# Fitting an antibody to a Fis-like protein

A helical methionine, touched by both chains of the starting antibody Fv, marks this site on a putative Fis-like DNA-binding protein from Betaproteobacteria. All structures and binding outcomes here are computed, not measured.

Target: MSTQVQNDNQNIEECIRASLENYFRDLGGETPCNMYDMLLRLVEKPLLDVVMQHAANNQSKASQWLGLNRNTLRKKLLDHGML

Starting antibody: VH: EVQLVESGGGLVKPGGSLRLSCAASGFTFDRAWMSWVRQTPEKRLEWVATINSDGSSTYFPDSVQGRFTISRDNAKNSLYLQMNSLRAEDTAVYYCARLFKLPYGYTIGSWGQGTTVTVSS VL: DIVMTQTPLSLSVTPGQPASISCKSSQSLFDEYSFNRLNWYLQKPGQSPQLLIYLADYRYSGVPDRFSGSGSGTDFTLKISRVEAEDVGVYYCLQDYTSVYTFGGGTKVEIK

Predicted structure:
Amino acid sequence: MSTQVQNDNQNIEECIRASLENYFRDLGGETPCNMYDMLLRLVEKPLLDVVMQHAANNQSKASQWLGLNRNTLRKKLLDHGML
Amino acid sequence: EVQLVESGGGLVKPGGSLRLSCAASGFTFDRAWMSWVRQTPEKRLEWVATINSDGSSTYFPDSVQGRFTISRDNAKNSLYLQMNSLRAEDTAVYYCARLFKLPYGYTIGSWGQGTTVTVSS
Amino acid sequence: DIVMTQTPLSLSVTPGQPASISCKSSQSLFDEYSFNRLNWYLQKPGQSPQLLIYLADYRYSGVPDRFSGSGSGTDFTLKISRVEAEDVGVYYCLQDYTSVYTFGGGTKVEIK
């Protein structure tokens, strides 16, 4: 990754906000459903992916860094097809 | 209160043409992706065409590619399917459908009542 | 194209009993975002199809909780915990993993 800070408004909050605004526009007035679980699942995958890479696929280390117990982390990794 | 009303079906000889229309209401039509799906006499469902919200992209299966054209008129809240070089296997009930937006991509959501196309000598 | 195979072709169920319908795909529907691109529809007699389940296990708005979807990869199941008279009809699965959407052949559910 670049050692320079990317200060062009590419932060997590702004990305999520922009995606959700586009989602509501694309609904075209349809009533949304299941948004909480779908959004959290989308965000969770890159979180686990990056942390597992830096932990060299060590689940004990990754669980400590994420603040999750090992069984919880294992279940999430299975849910994302990362095991 | 999404409403999709198809029209233009009928009896046509092989090699003929038909143009189907779908009048849409109860949603923001110019933001929605739309499809045509058909149901054969054997009750099999077959996707026929998809068009994005501004009409800039269209998609077809090989079975109708080159013979069918999908278009839309966002000012009139209308969707169209032009069917050329019709064959007996195109006999079906044709449904207009509004796609349901997923976190990314779309699936088939709301369906109209359908219009019947019969291709027969 | 992705081939979708439904079993059984038909199912007679005593009212109040559970029902289970299988859909198998010729390739995995598990995508890079961890969603299974499999959807379920019901076509009641004399009606057009209606969406029940999307992304394998999410119930569409207004769908009763006696309907549930499960499965991953190539094997998917729709379950009805207690079949009611209004649940009769033909159930179809659909994959949207590719831009060439394909349906299963349908499973007719009826009350005996």

The prefixes H: and L: mark the antibody's heavy and light chains, each numbered sequentially; unprefixed residues belong to the target. Each variant is made from and compared with the template, the best design so far, and only improvements are carried forward.

Problem 1. Does predicted binding survive intact with phenylalanine in place of L:Tyr54? Solution. Yes, essentially intact. This framework residue loses its hydrogen bonds to Asn34 and the Cys33 backbone, but the ring still rests against both residues and Met38. The hydroxyl appears dispensable.

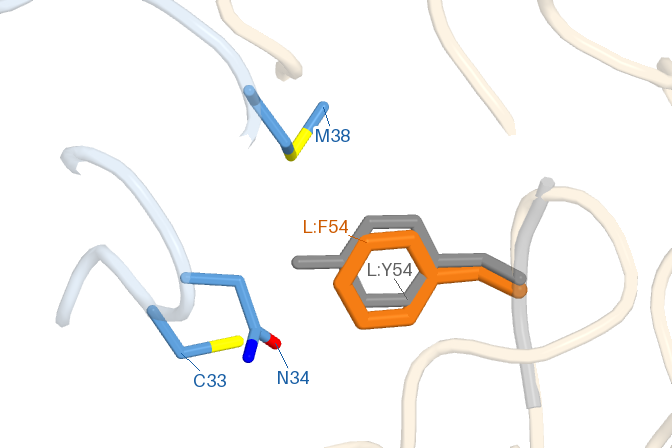
Phenylalanine in place of L:Tyr54 near Cys33, Asn34 and Met38, with the old side chain gray, the new orange and target residues blue. Throughout, dashed lines are the polar contacts of just the one model drawn; the discussion ignores those that don't recur across predictions.

Problem 2. Is it true that methionine in place of H:Arg98 and isoleucine in place of L:Phe30 would leave binding unaffected? Solution. No, predicted binding drops. In CDR-H3, methionine still touches Glu30 but cannot keep arginine's salt bridge to it or hydrogen bond to the Leu27 backbone. In CDR-L1, isoleucine loses the ring's contacts with His80 and Gly81. Either loss could be responsible.

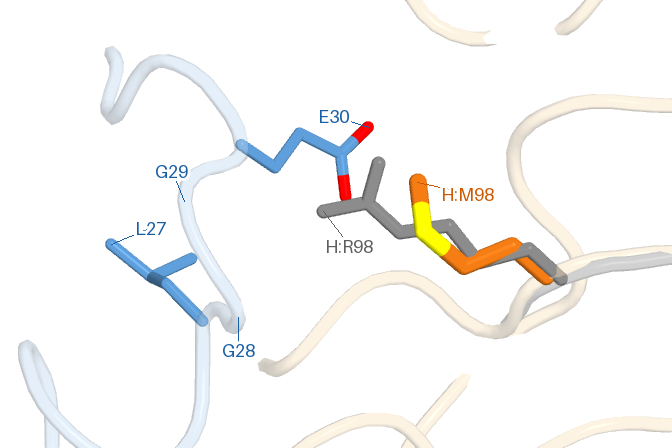
Methionine in place of H:Arg98, near Leu27 and Glu30.

Problem 3. Is the variant with arginine in place of H:Tyr104 a poorer binder than the template? Solution. No, it is modelled as equivalent. This CDR-H3 tyrosine only grazes Leu42 and arginine finds no lasting partner, so little seems to be at stake.

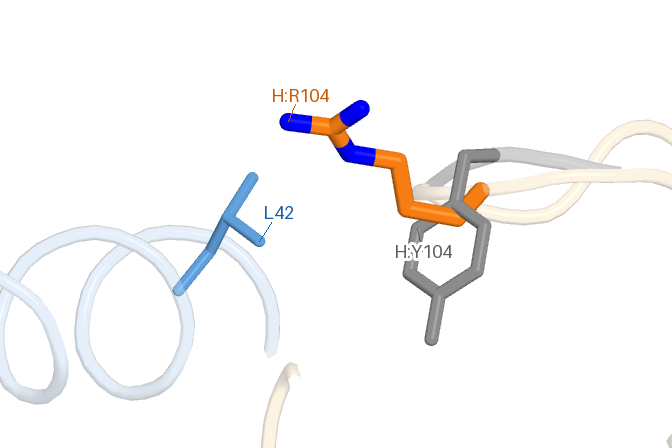
Arginine in place of H:Tyr104, near Leu42.

Problem 4. Assume tryptophan in place of H:Lys101 and threonine in place of L:Phe30. Is binding predicted to drop? Solution. Yes, sharply. In the template, the lysine lies against Tyr23 and Asp26, and the phenylalanine against His80 and Gly81. The variant cannot be placed reliably on the target, so its contacts offer no explanation.

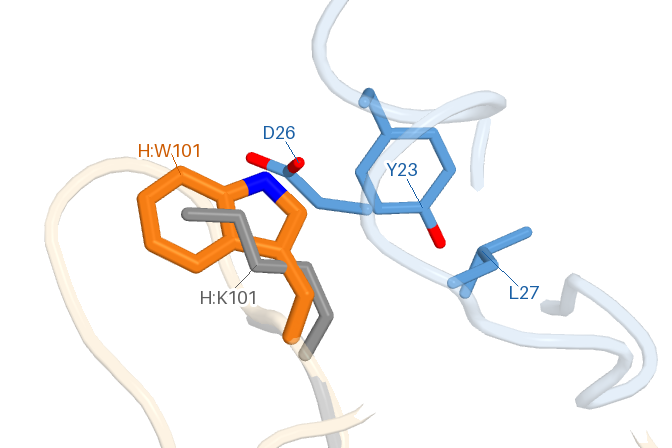
Tryptophan in place of H:Lys101, near Tyr23 and Asp26.

Problem 5. Is serine in place of L:Asp57, with phenylalanine in place of L:Tyr60, an upgrade or a downgrade? Solution. A predicted upgrade, and both CDR-L2 replacements enter the template. Position L:57 has no stable target contact before or after, while L:60 loses its hydrogen bond to Glu30 and merely brushes Glu30 and Cys33. Elsewhere, L:Leu55 reaches Met38 and H:Pro103 trades Leu42 for Leu39. Better hydrophobic seating may explain the gain, but neither replacement can be credited alone.

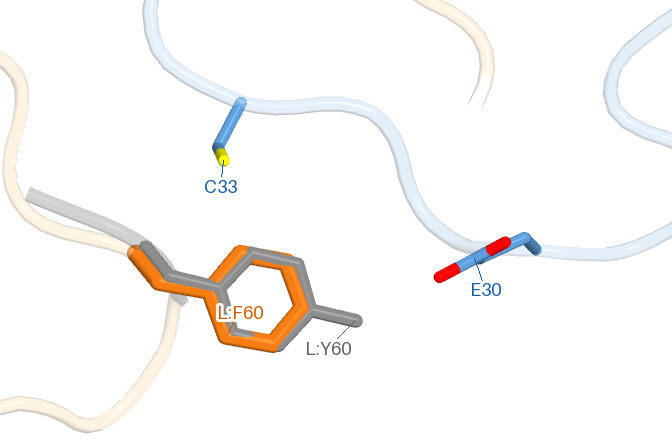
Phenylalanine in place of L:Tyr60, near Glu30 and Cys33.

Problem 6. With phenylalanine in place of H:Pro103 and leucine in place of L:Phe30, would you call the binder stronger or weaker? Solution. Weaker, by prediction. The new CDR-H3 ring keeps proline's contacts with Tyr23, Met38 and Leu39 and adds Leu20, Met35 and Leu42, while the leucine lets go of His80 and Gly81. This pair cannot show where the cost lies.

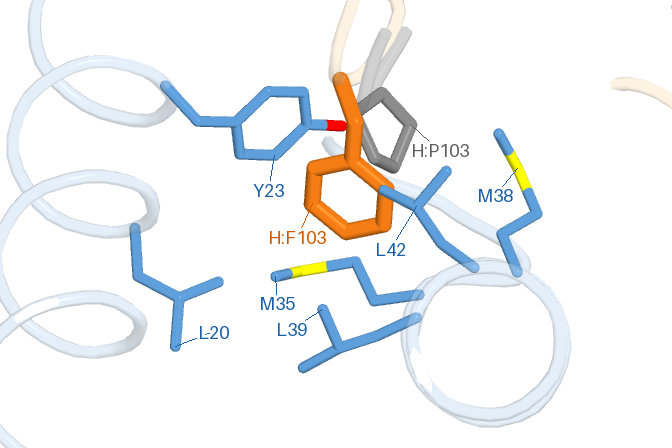
Phenylalanine in place of H:Pro103, near Tyr23, Met38 and Leu39.

Problem 7. Does binding survive intact with tryptophan in place of L:Phe30 and leucine in place of L:Phe35? Solution. No, it is predicted to weaken greatly. The original CDR-L1 rings cover separate patches: His80 and Gly81 for the first, and Met38, Arg41 and Leu42 for the second. Their shapes may matter, but no dependable bound arrangement emerges to show how.

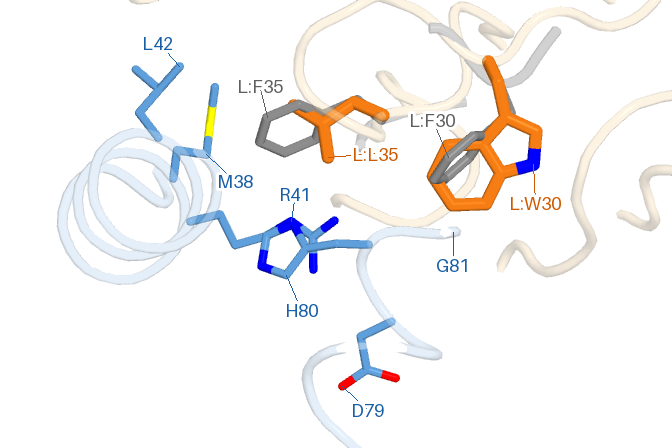
Tryptophan in place of L:Phe30 and leucine in place of L:Phe35, near Met38, Arg41 and His80.

Problem 8. Is it true that asparagine in place of L:Ser34 would leave binding unaffected? Solution. No, computed binding falls. Asparagine preserves this CDR-L1 residue's hydrogen bonds to Arg41 and His80 and also touches Lys45, but neighbouring L:Phe35 leaves Met38. The larger side chain may nudge the loop out of position.

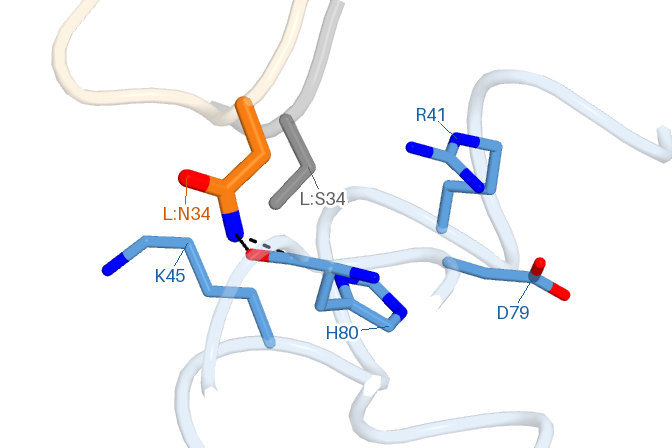
Asparagine in place of L:Ser34, near Arg41, Lys45 and His80.

Problem 9. Does arginine in place of L:Tyr58 make a poorer binder than the template? Solution. Yes, far poorer in the prediction. This CDR-L2 tyrosine lies across Asn34, Asp37 and Met38 and hydrogen-bonds to Asp37. Arginine could in principle pair with that aspartate, yet the variant yields no trustworthy complex. Charge seems a poor substitute for the ring's fit.

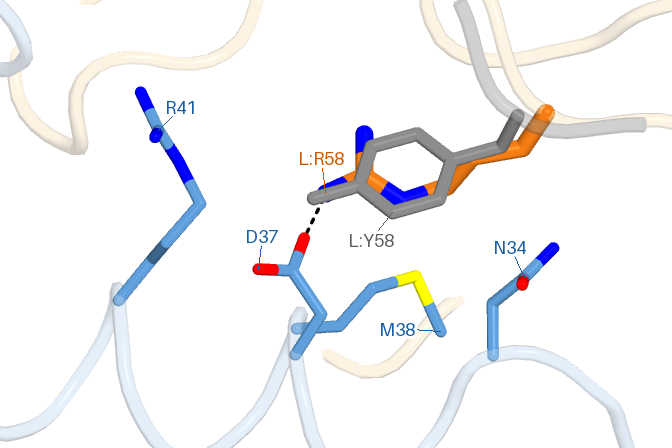
Arginine in place of L:Tyr58, near Asn34, Asp37 and Met38.

Problem 10. Assume serine in place of L:Glu32. Is binding predicted to drop? Solution. No, it is predicted to stay level. This CDR-L1 position hydrogen-bonds to Lys45 through its own backbone, which serine supplies just as well.

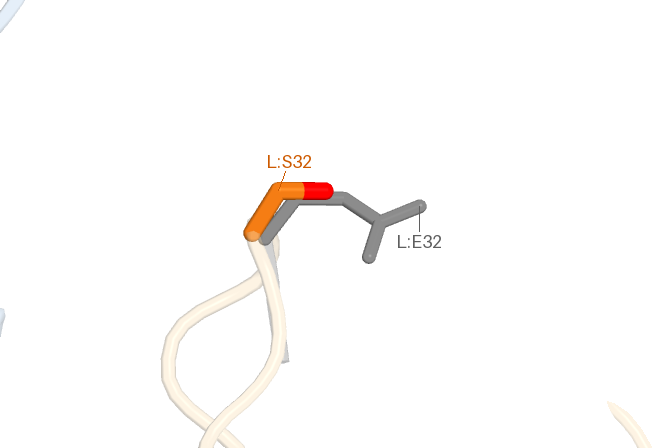
Serine in place of L:Glu32, with no target residue near enough to draw.

Problem 11. Is arginine in place of H:Phe100 an upgrade or a downgrade? Solution. Neither; a predicted sideways move. Ring contact with Glu30 gives way to a salt bridge with it and a hydrogen bond to the Thr31 backbone. The cost of stripping water from charged groups may cancel the benefit.

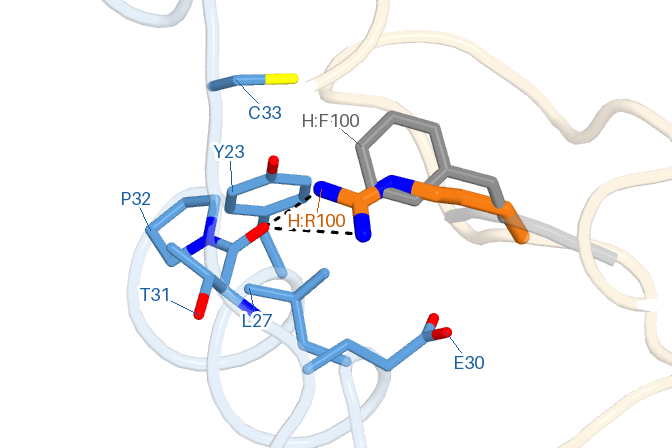
Arginine in place of H:Phe100, near Glu30 and Thr31.

Problem 12. With isoleucine in place of H:Leu102, would you call the binder stronger or weaker? Solution. Weaker, as modelled. Leucine touches Met38, whereas its isomer holds no lasting contact. H:Pro103 also slips from Tyr23 and Leu39 to Leu42, and L:Leu55 leaves Met38. Branching next to the backbone may reshape CDR-H3.

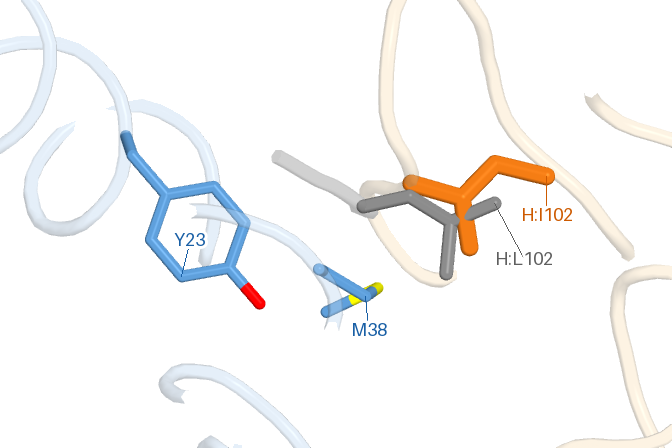
Isoleucine in place of H:Leu102, near Tyr23 and Met38.

Problem 13. Does binding survive intact with tyrosine in place of L:Phe30 and glutamate in place of L:Leu55? Solution. No, it is expected to weaken. Tyrosine keeps His80, loses Gly81 and hydrogen-bonds to the Asp79 backbone. Glutamate only skims Met38, where leucine sits snugly. A charge beside that nonpolar side chain is a plausible culprit, though it is not tested alone.

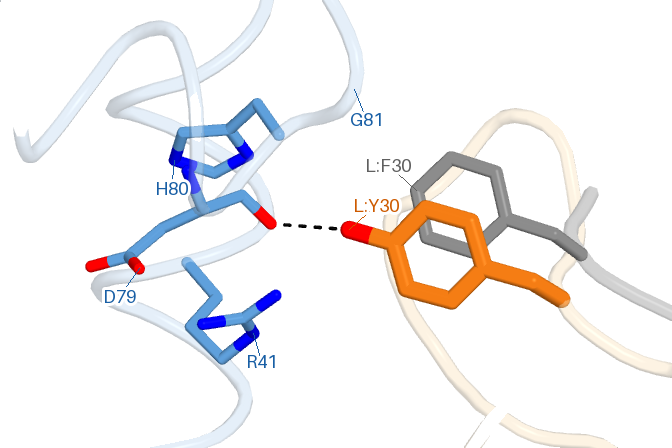
Tyrosine in place of L:Phe30, near Asp79, His80 and Gly81.

Problem 14. Is it true that tyrosine in place of H:Leu102 would leave binding unaffected? Solution. No, predicted binding rises, and this variant becomes the template. Tyrosine keeps the Met38 contact, while the H:Lys101 backbone gains a hydrogen bond to Tyr23 and L:Ser61 meets Cys33. Like leucine, tyrosine branches farther out than isoleucine, and its broad ring may settle the loop better.

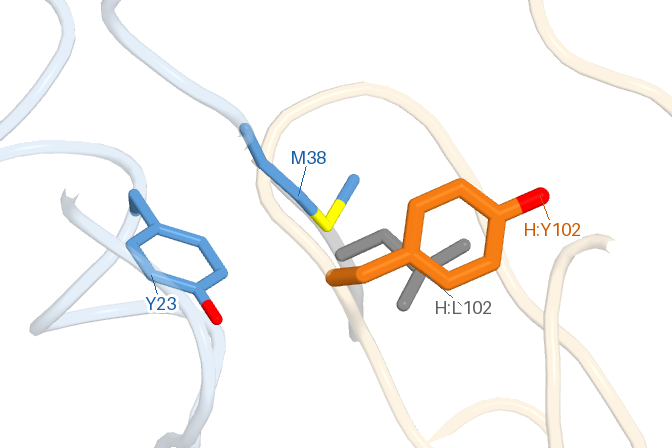
Tyrosine in place of H:Leu102, near Tyr23 and Met38.

Problem 15. Does glycine in place of L:Ser34 make a poorer binder than the template? Solution. Yes, it is modelled as poorer. The backbone hydrogen bond to Arg41 remains, but all contact with His80 disappears. Since asparagine also falls short, the position appears to suit a small polar side chain.

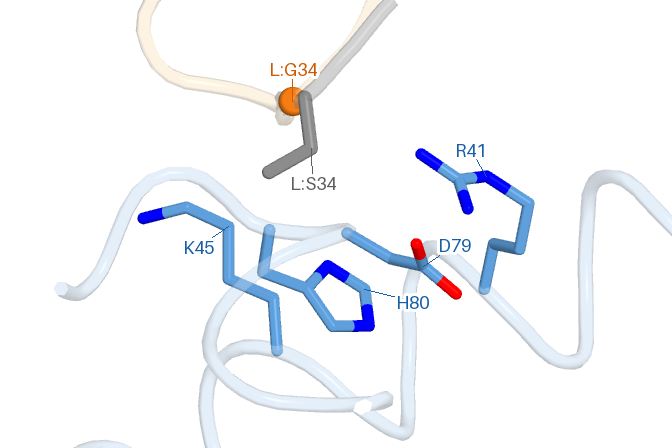
Glycine in place of L:Ser34, near Arg41 and His80.

Problem 16. Assume threonine in place of L:Phe35. Is binding predicted to drop? Solution. Yes, steeply. The ring spans Met38, Arg41 and Leu42 along a helix face; threonine holds none of them, and L:Leu55 also loses Met38. Threonine is probably too short and polar for this patch.

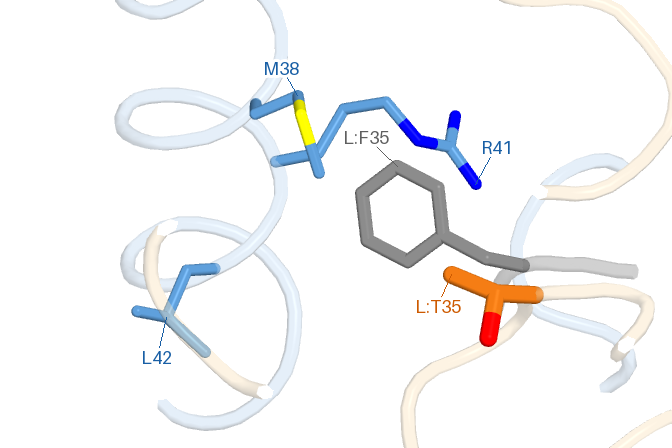
Threonine in place of L:Phe35, near Met38, Arg41 and Leu42.

Problem 17. Is arginine in place of H:Tyr102, with glutamine in place of L:Phe60, an upgrade or a downgrade? Solution. A large predicted downgrade. Position H:102 abandons Met38 for a salt bridge with Glu30, while H:Arg98 loses its own bridge there. Glutamine, like phenylalanine, only grazes Glu30 and Cys33. Lost packing and competing arginines may explain the fall, though glutamine could contribute.

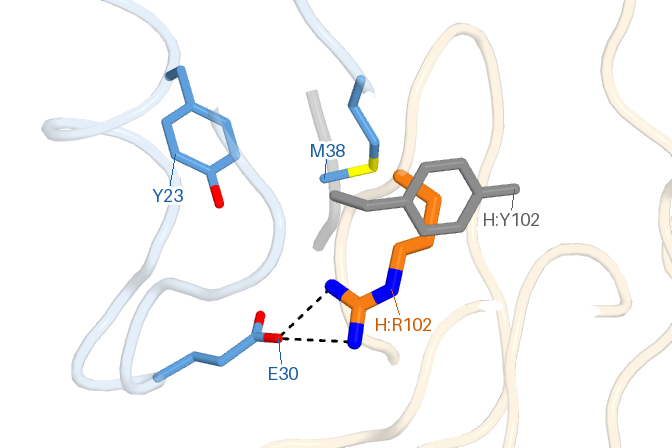
Arginine in place of H:Tyr102, near Glu30 and Met38.

Problem 18. With phenylalanine in place of H:Pro103 alone, would you call the binder stronger or weaker? Solution. Weaker, by prediction. As in Problem 6, the ring adds Leu20, Met35 and Leu42 to proline's contacts, but here H:Tyr104 loses Met38. Proline's compactness and backbone restraint may be worth more than extra hydrophobic contact.

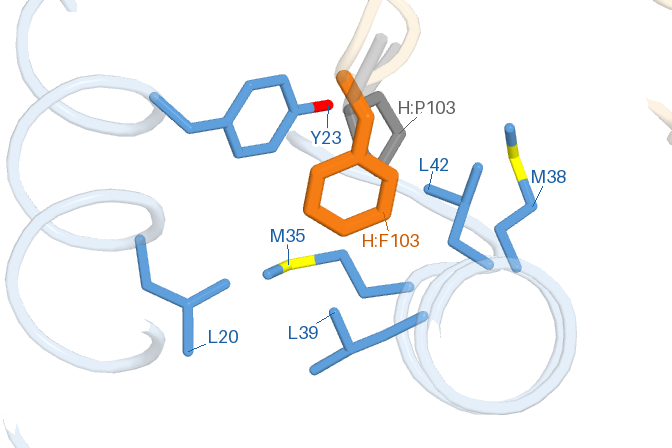
Phenylalanine in place of H:Pro103, near Leu20, Met35 and Leu42.

The best design is the variant of Problem 14, predicted to bind far better than the starting antibody. It carries serine in place of L:Asp57, phenylalanine in place of L:Tyr60 and tyrosine in place of H:Leu102.

Final antibody: VH: EVQLVESGGGLVKPGGSLRLSCAASGFTFDRAWMSWVRQTPEKRLEWVATINSDGSSTYFPDSVQGRFTISRDNAKNSLYLQMNSLRAEDTAVYYCARLFKYPYGYTIGSWGQGTTVTVSS VL: DIVMTQTPLSLSVTPGQPASISCKSSQSLFDEYSFNRLNWYLQKPGQSPQLLIYLASYRFSGVPDRFSGSGSGTDFTLKISRVEAEDVGVYYCLQDYTSVYTFGGGTKVEIK

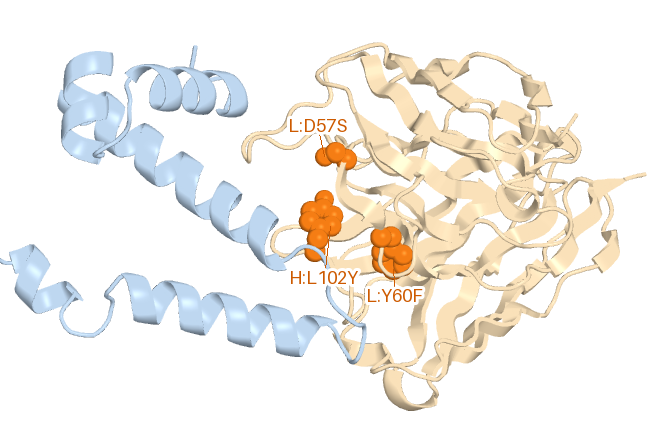
The whole final complex, with the target pale blue, the antibody pale orange and the replaced side chains as orange spheres.

For this target, the predictions favor surrounding Met38 and its helical neighbours with aromatic and nonpolar side chains: phenylalanine at L:35, tyrosines at L:58 and H:102, proline at H:103, and probably leucine at L:55. A ring at L:54 serves with or without its hydroxyl. Beside His80, they favor a small, polar serine at L:34. They also support keeping L:Phe30 against His80, H:Lys101 against Tyr23 and H:Arg98 paired with Glu30, though that evidence comes only from paired replacements.

The predictions disfavor trading the rings around Met38 for small or charged residues, branching near the backbone at H:102, and adding bulk at H:103 or L:34. Positions L:32, H:100 and H:104 tolerate the replacements tried. An added salt bridge or wider contact is no assurance of better predicted binding, especially when it disturbs the packing around Met38.